Substitutions in a nanobody directed at the UPF0122 protein KHZ95_06145

Target, KHZ95_06145 from Eubacteriales (possibly a single domain): MDKIYHITLLLDFYGELLTEKQRSVMSSYYFDDYSLNEIAEEHSITRQAVQDMIKRTEKLLNQYEEKLMLVDKYLNRKNKVDMALNEIDALINEGNDKLLQVRSLVSGILD

Starting nanobody (VHH), numbered sequentially along the chain: QVQLQESGGGLVQPGGSLRLSCAASGTGFLSLVVGWYRQAPGKERELVASILRSGVTNYAESVEGRFTISRDNVKNTLYLQMNSLKPEDTAMYYCRDFGSDSWGQGTQVTVSS

Predicted starting complex, target first:
């Protein structure tokens, strides 16, 4: 799994457990493509302090996932829904339009 | 539903200590993730510390080294030990259960000489 996609999921599930500063630094680095120096200037800290905060926050997010497994549980559920949607779509393509409502219900499980 | 009640706030001099407690009651237990927030006058509520049932903690930088979060899963109680208190720690302190999104009513901490 792509590292940036994995960090995105960790932040989606565990972001409320982070302080505002931790969230701001992670978002600037991973989502807004800010350099370590730009983040350091914004927060009035050194480049090394920014790098250390990113590493510590990644470790913390991974510790949350190790104990809570919310990302893993989501990915397993998503895989099962995707497999079901593929089968439903095949039947709809064969002309079984009665399954359109079933498809909507199954697709909604992930919402 | 878990019901949360904070206690232990008060007036203390700079450099002093307080221990906050948050007791959970009702038909539920503290969830896997619980924490302390604070809100100073004119400021937004901010996360001070959080703790997982397993013991994994996170602290705001402004309190790290001075505050210690802990939980007693048998007594169903969350704690915040606050040492080396500063005037900037003056705020209403709230406990939060993240699983049920429940909040206590708050306990006031005032650090003044």
């Amino acid at each position: 799994m792509d590292k940036i996609y994995h960090i995105t999921l960790l932040l989606d599930f565990y972001g409320e457990l982070l302080t505002e500063k931790q969230r701001s630094v992670m978002s600037s680095y991973y989502f807004d493509d800010y350099s370590l120096n730009e983040i350091a200037e914004e927060h009035s800290i050194t480049r090394q302090a920014v790098q250390d905060m990113i590493k510590r926050t990644e470790k913390l997010l991974n510790q949350y996932e190790e104990k809570l497994m919310l990302v893993d549980k989501y990915l397993n559920r998503k895989n099962k829904v995707d497999m079901a949607l593929n089968e439903i779509d095949a039947l709809i393509n064969e002309g079984n339009d009665k399954l359109l409502q079933v498809r909507s219900l199954v697709s909604g499980i992930l919402d | 539903q878990v019901q949360l009640q904070e206690s232990g706030g008060g007036l203390v001099q700079p450099g002093g200590s307080l221990r906050l407690s948050c007791a959970a009651s009702g038909t539920g237990f503290l969830s896997l993730v619980v924490g302390w927030y604070r809100q100073a006058p004119g400021k937004e509520r901010e996360l001070v510390a959080s703790i997982l049932r397993s013991g994994v903690t996170n602290y705001a930088e402004s309190v790290e080294g001075r505050f210690t979060i802990s939980r007693d899963n048998v007594k169903n109680t969350l704690y915040l030990q606050m040492n080396s208190l500063k005037p900037e720690d003056t705020a209403m302190y709230y406990c939060r259960d993240f699983g049920s999104d429940s909040w206590g009513q708050g306990t006031q901490v005032t650090v003044s000489s």

The site was largely helical, with target Leu17, Leu60, Tyr64 and Leu68 offering hydrophobic surface alongside charged Glu16, Lys21 and Lys67. In the binder's CDR1, Leu32 and Val33 met target Leu68, and Val33 also met Leu17. In CDR2, Leu52, Ser54 and Val56 together covered target Tyr64, Lys67 and Leu68, while binder Asn58 supplied hydrogen bonds. In CDR3, Phe98 lay against target Glu16 and Leu17, and Arg96 formed a salt bridge with that glutamate. Framework Leu47 rested on the target's loop residue Leu18, and framework Glu61 paired with target Lys21. All structures and binding effects described here were model predictions, and experiments might show something different.

Against the starting design, the V33T/S50N variant lost heavily on predicted affinity. Binder Val33 had packed against target Leu17 and Leu68, while binder Ser50 had only grazed Leu17 and Tyr64. The variant could not be placed reliably on the target. Added polarity beside these hydrophobic residues was a plausible cause, although the two substitutions could not be separated.

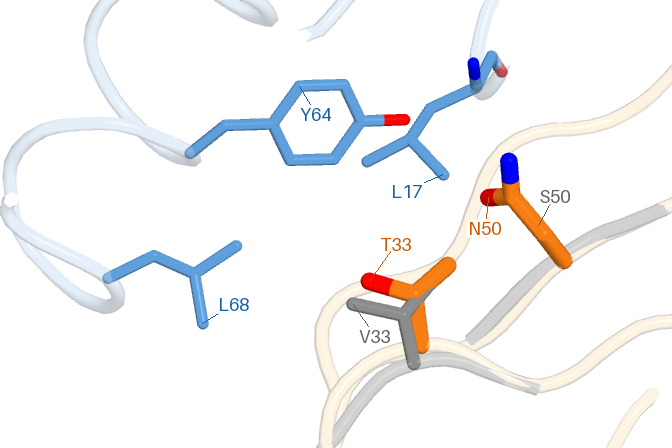
V33T/S50N overlaid on the earlier pose near target Leu17, Tyr64 and Leu68, with old side chains gray, new ones orange and target residues blue. Dashes in these pictures mark polar contacts in a single prediction; only those that persist from model to model count as bonds in the text.

Predicted affinity for S54T/N58A showed a large decline from the starting design, and no dependable pose emerged. Binder Ser54 had rested on target Lys67. Binder Asn58 had hydrogen-bonded to target Gln22 and the Leu17 backbone and packed against Leu60. An alanine side chain cannot form such bonds, which probably mattered, though a cost from threonine was not excluded.

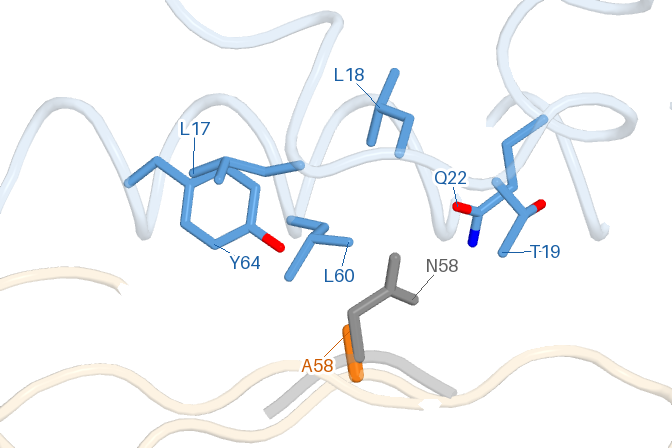
N58A overlaid on the earlier pose near target Leu17, Gln22 and Leu60.

Variant L52I/S54G was predicted to enhance affinity and became the best design so far. Binder Ile52 kept leucine's contacts with target Tyr64, Lys67 and Leu68, whereas Gly54 nearly let go of Lys67. Elsewhere, binder Ser50 gained a hydrogen bond to the target Leu17 backbone, and binder Val56 reached target Gln63. A β-branched side chain and a flexible glycine may together have let CDR2 settle more favorably.

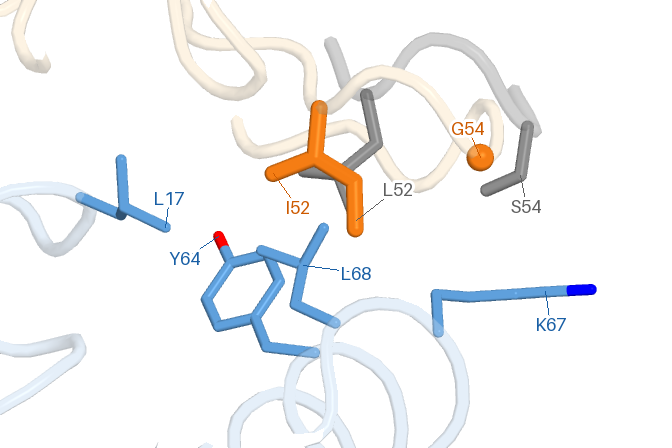
L52I/S54G with target Leu17, Tyr64, Lys67 and Leu68.

Against the best design so far, L32M/V56Y/F98H fell far behind on predicted affinity. Binder Leu32 had contacted target Leu68, Val56 had met target Gln63 and Tyr64, and Phe98 had covered target Glu16 and Leu17. Tyrosine may have crowded the helix, and histidine offers a more polar ring than phenylalanine, but the modelled complex was too uncertain to support either explanation.

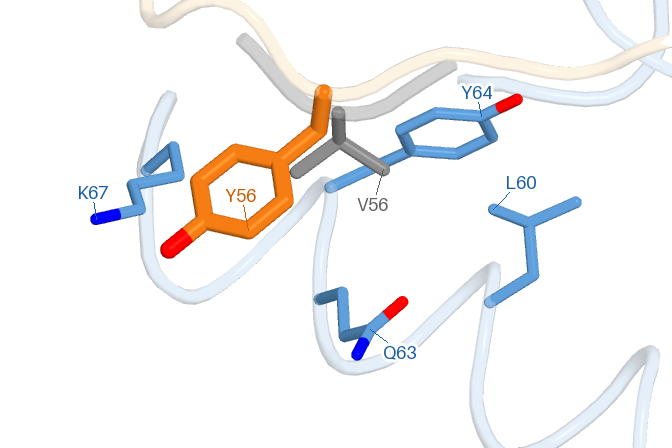
V56Y overlaid on the earlier pose near target Leu60, Gln63, Tyr64 and Lys67.

Computed affinity for G54S/V56I declined from the best design so far. Binder Ser54 regained its packing against target Lys67, and binder Ile56 met target Gln63 and Tyr64 as valine had. No lost contact explained the decline, and evidently more contact with the lysine did not guarantee a better design.

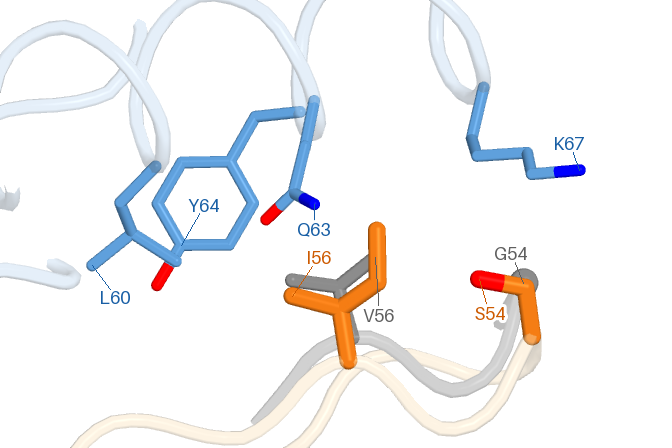
G54S/V56I with target Leu60, Gln63, Tyr64 and Lys67.

Variant I52N/G54S/T57N was predicted to lower affinity sharply, and its position on the target was unresolved. Binder Ile52 had packed against target Tyr64, Lys67 and Leu68, whereas binder Gly54 and Thr57 had merely brushed Lys67 and Leu60, respectively. Replacing a well-packed hydrocarbon with an amide at position 52 seemed the likeliest liability of the three.

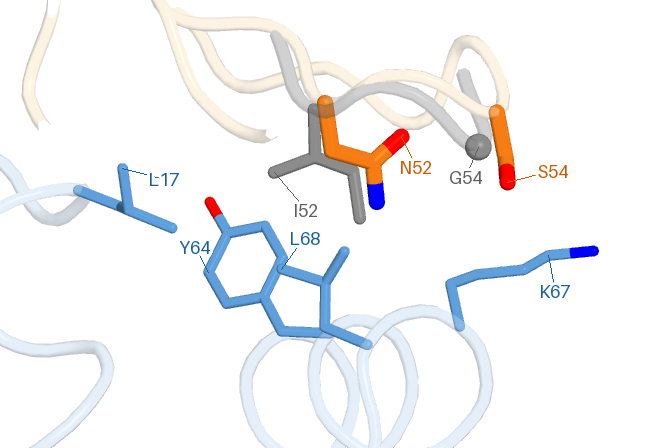
I52N/G54S overlaid on the earlier pose near target Tyr64, Lys67 and Leu68.

Against the best design so far, I52T/F98Y lost by a wide margin on predicted affinity and gave no trustworthy pose. Threonine retained the branching of binder Ile52 but offered less nonpolar surface to target Tyr64, Lys67 and Leu68. Tyrosine added a hydroxyl to the ring that had faced target Glu16 and Leu17. This pair alone could not show which change was responsible.

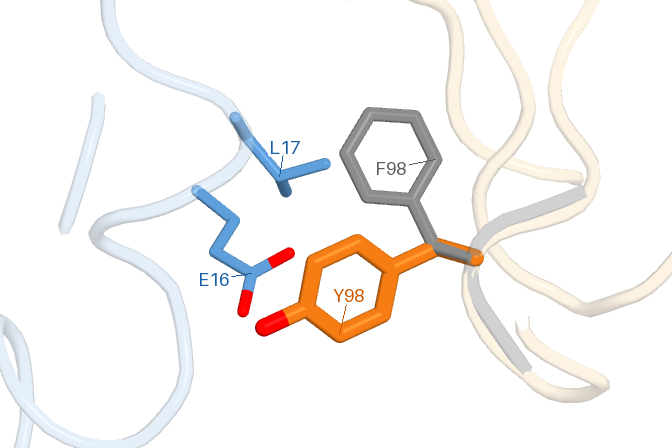
F98Y overlaid on the earlier pose near target Glu16 and Leu17.

Modelled affinity for G54S/D101N fell below that of the best design so far. Binder Ser54 again leaned on target Lys67, while binder position 101 made no lasting contact as either aspartate or asparagine. The recurring decline with serine suggested a preference for glycine at 54, although removing a charge from CDR3 could have acted indirectly.

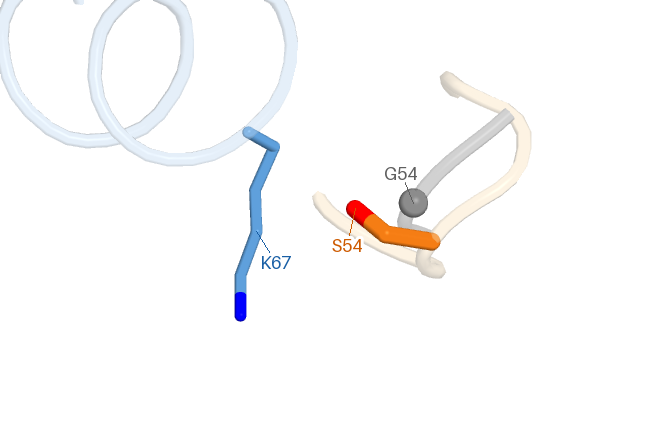
G54S with target Lys67.

Variant L32N/I52T was predicted to be strongly affinity-lowering, with no reliable binding arrangement. Binder Leu32 and Ile52 had both contacted target Leu68, and the isoleucine had also covered Tyr64 and Lys67. Both replacements were more polar, and polar groups are costly to bury without partners. The result fitted a need for hydrophobic packing at 52 without isolating it.

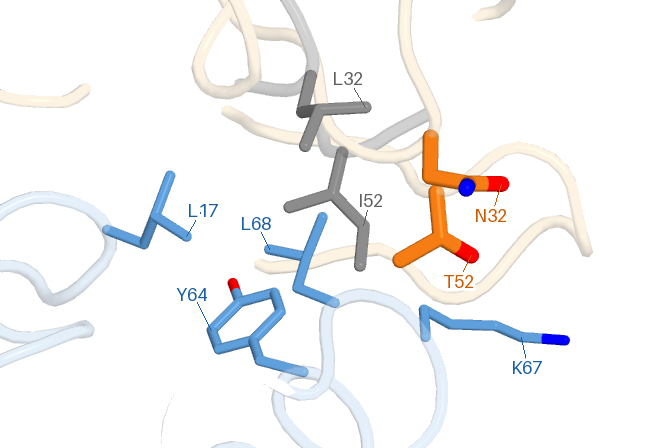
L32N/I52T with target Leu17, Tyr64, Lys67 and Leu68.

Against the best design so far, S50T/Y59L roughly tied on predicted affinity and was not carried forward. Binder Thr50 preserved serine's hydrogen bond to the target Leu17 backbone and added packing on that residue, while binder Phe98 lost its own contact with it. Binder Leu59 gave up tyrosine's faint contact with target Thr19. Position 50 thus appeared to tolerate an extra methyl group when the hydroxyl remained.

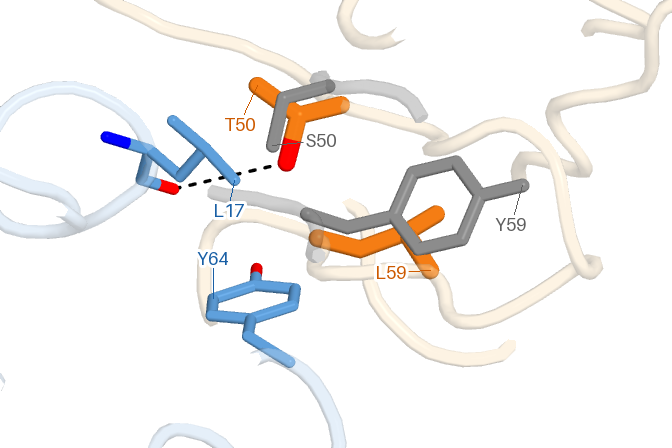
S50T/Y59L with target Leu17 and Tyr64.

Predicted affinity for S50R/T57A dropped steeply from the best design so far, and the variant could not be positioned with confidence. Binder Ser50 had hydrogen-bonded to the target Leu17 backbone, whereas binder Thr57 had scarcely reached target Leu60. A long, charged arginine probably fitted poorly where serine had approached the target's main chain.

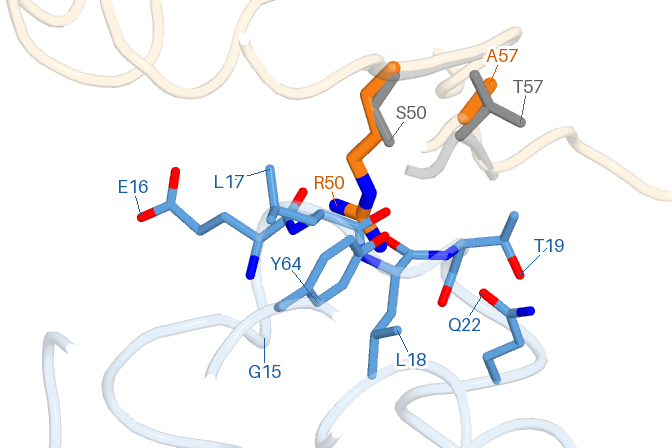
S50R/T57A overlaid on the earlier pose near target Glu16, Leu17, Leu18 and Tyr64.

Variant F29K/I52L/G54S was computed to lower affinity greatly. Binder position 29 had no stable target contact before or after. Binder Leu52 held target Tyr64 and Lys67 but missed Leu68, Ser54 returned to target Lys67, and binder Ser50 lost its hydrogen bond to target Leu17. That bond had arrived with Ile52 and Gly54 and now left with them, suggesting that the pair helped position CDR2.

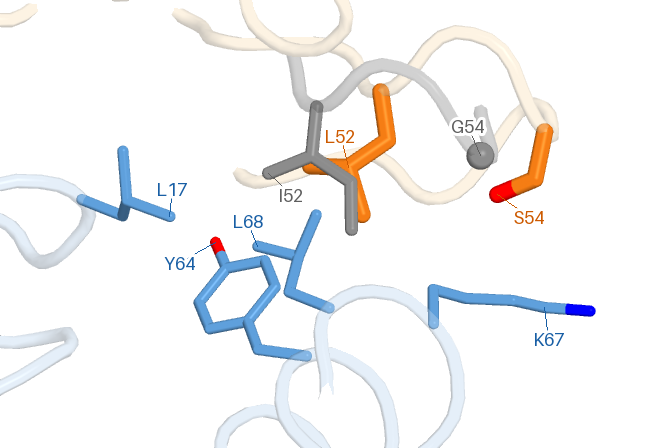
I52L/G54S with target Leu17, Tyr64, Lys67 and Leu68.

Against the best design so far, L32P/F98Y won on predicted affinity, and both substitutions were kept. Binder Tyr98 retained the ring's packing against target Glu16 and Leu17 and added a hydrogen bond to the Glu16 backbone. Binder Pro32 made less contact with target Leu68 than leucine had, but may have stiffened CDR1. Either could have contributed. Since tyrosine was acceptable here, threonine became the likelier cause of the earlier I52T/F98Y loss.

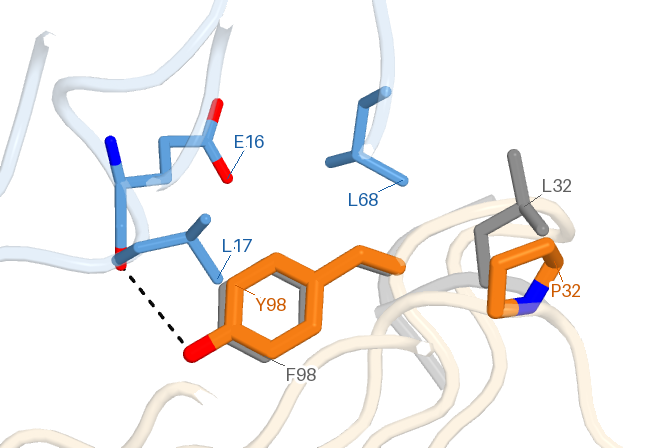
L32P/F98Y with target Glu16, Leu17 and Leu68.

Computed affinity for F29K/V33M/S100T improved on the best design so far, and all three substitutions were carried forward. Binder Met33 kept valine's contacts with target Leu17 and Leu68 and extended to Tyr14 and Leu70, while binder Pro32 now packed against Leu68. Binder positions 29 and 100 made no persistent contact in either form. The long, flexible methionine plausibly filled more of the hydrophobic patch, although it was not tested alone.

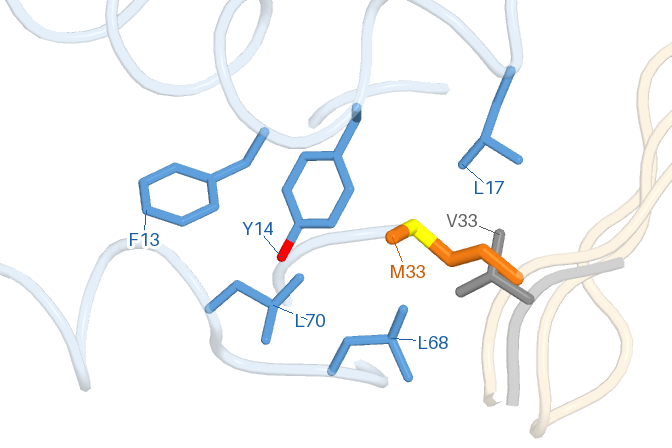
V33M with target Tyr14, Leu17, Leu68 and Leu70.

Variant I52W/G54D was predicted to reduce affinity severely. Binder Trp52 contacted target Tyr64, Lys67 and Leu68 but not Leu17, which isoleucine had by then reached. Binder Asp54 formed a salt bridge with target Lys67, and binder Val56 and Glu61 gained packing on Lys67 and Lys21, respectively. However, binder Pro32 and Met33 both lost target Leu68, and Met33 also lost Tyr14. The bulky indole may have displaced CDR1, at a cost the new charge pair did not repay.

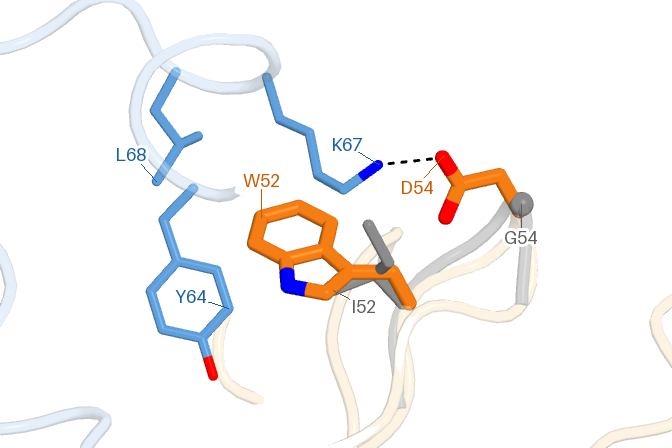
I52W/G54D near target Tyr64, Lys67 and Leu68, with the old binder overlaid on the new pose.

Against the best design so far, S50K/Y59F lost heavily on modelled affinity and yielded no credible pose. Lysine replaced binder Ser50, which both packed against target Leu17 and hydrogen-bonded to its backbone, while phenylalanine removed the hydroxyl of binder Tyr59, a residue only skimming target Thr19. As with arginine, a long cation seemed ill suited to position 50.

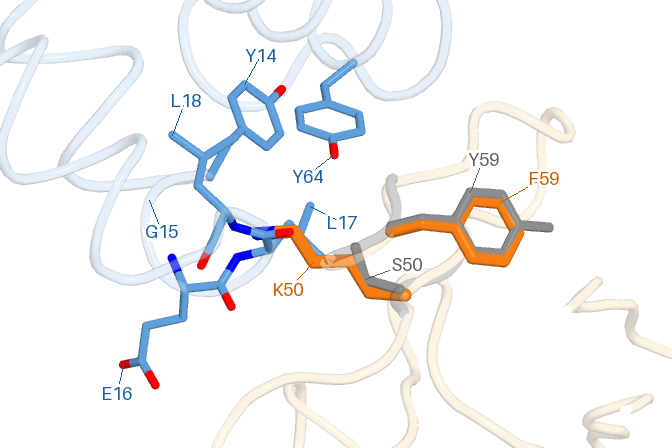
S50K/Y59F overlaid on the earlier pose near target Glu16, Leu17, Leu18 and Tyr64.

Predicted affinity for M33V/I52L/Y98F showed a large decline from the best design so far. Each restored starting residue gave something up: binder Val33 lost target Tyr14 and Leu70, Leu52 lost target Leu17, and Phe98 lost the hydrogen bond to target Glu16. Binder Pro32 also ceased packing on target Leu68, and binder Ser50 lost both interactions with Leu17. Chemically conservative changes therefore appeared able to loosen neighboring contacts too.

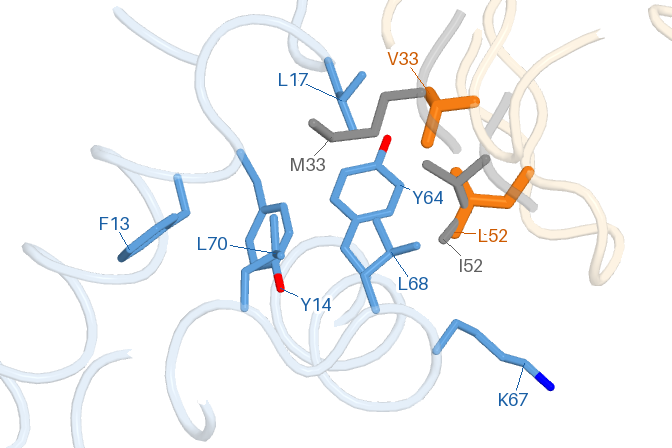
M33V/I52L with target Tyr14, Leu17, Tyr64, Leu68 and Leu70.

Variant V34I/S50I was predicted to be affinity-lowering. Binder Ile50 still packed against target Leu17 but lacked serine's hydrogen bond, and binder Ile34 lost valine's marginal contact with the same residue. Binder Val56 gained target Lys67, but Pro32, Met33 and Ile52 lost packing on target Leu68, Tyr14 and Leu17, respectively. Hydrophobic bulk at 50 seemed a poor substitute for a small, hydroxyl-bearing side chain.

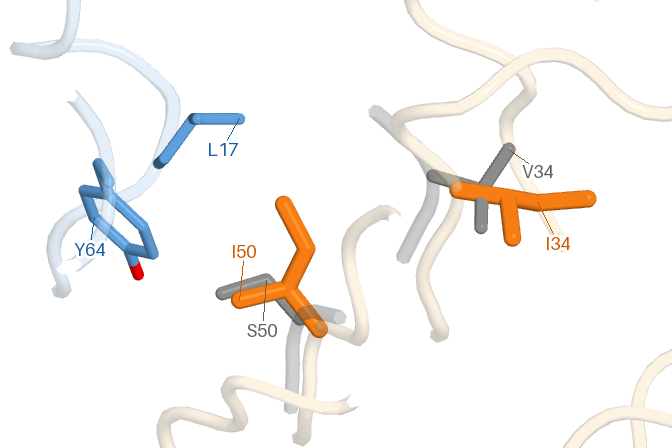
V34I/S50I with target Leu17 and Tyr64.

Against the best design so far, M33R/V56T/Y98A fell far short on predicted affinity, and its placement was uncertain. Arginine introduced a charge where binder Met33 had met target Tyr14, Leu17, Leu68 and Leu70. Threonine added polarity where valine had faced target Gln63 and Tyr64, and alanine removed the ring and hydroxyl that had engaged target Glu16 and Leu17. Any of these could have been damaging.

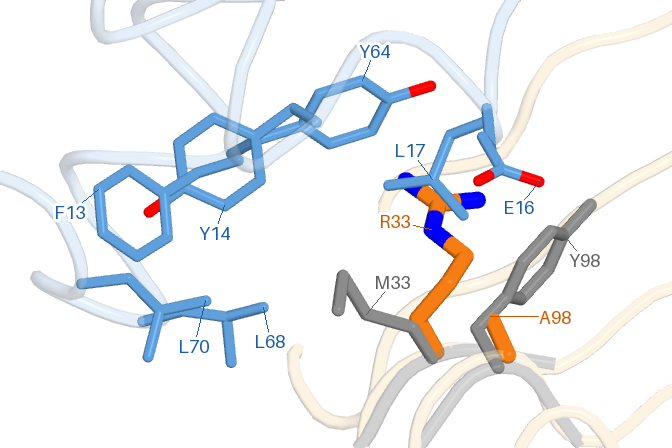
M33R/Y98A overlaid on the earlier pose near target Tyr14, Glu16, Leu17, Leu68 and Leu70.

The best design overall carried F29K/L32P/V33M/L52I/S54G/F98Y/S100T. It had a confidently modelled interface and was predicted to bind far better than the starting nanobody.

Final sequence: QVQLQESGGGLVQPGGSLRLSCAASGTGKLSPMVGWYRQAPGKERELVASIIRGGVTNYAESVEGRFTISRDNVKNTLYLQMNSLKPEDTAMYYCRDYGTDSWGQGTQVTVSS

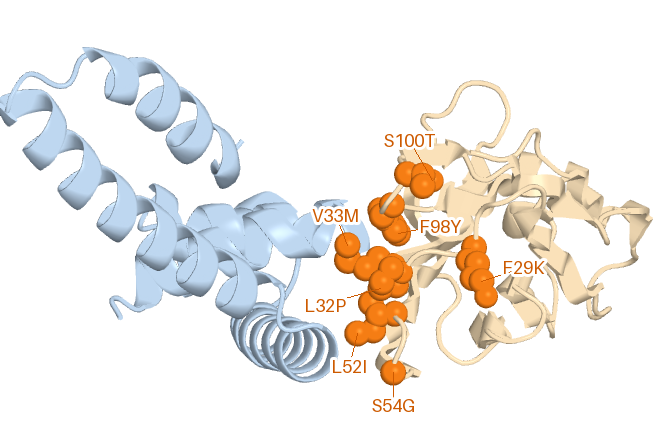
The whole final complex, with the target pale blue, the binder pale orange and side chains that differ from the start as orange spheres.

Overall, the predictions favored closely fitted hydrophobic side chains around target Leu17, Tyr64 and Leu68, supported by hydrogen bonds to the target backbone. On the binder, this meant methionine at 33 to reach target Tyr14 and Leu70, isoleucine at 52 paired with glycine at 54, and a compact valine at 56, with proline accommodated at 32. The backbone at target Glu16 and Leu17 was best served by serine or threonine at binder position 50, asparagine at 58 and tyrosine at 98. Binder Tyr37 also hydrogen-bonded to the Glu16 backbone in the final model, Leu47 covered target Leu18 and Thr19, and Glu61 and Arg96 formed salt bridges with target Lys21 and Glu16, though these four positions were never varied.

The predictions disfavored variants with polar or charged residues at binder position 33, polar residues or tryptophan at 52, long cations or isoleucine at 50, serine at 54, or alanine at 58 or 98. Because substitutions always came in groups, these preferences remained inferences. Added contact with target Lys67 never accompanied a predicted gain, and the favored designs instead combined coverage of the leucine-rich patch with intact backbone hydrogen bonds.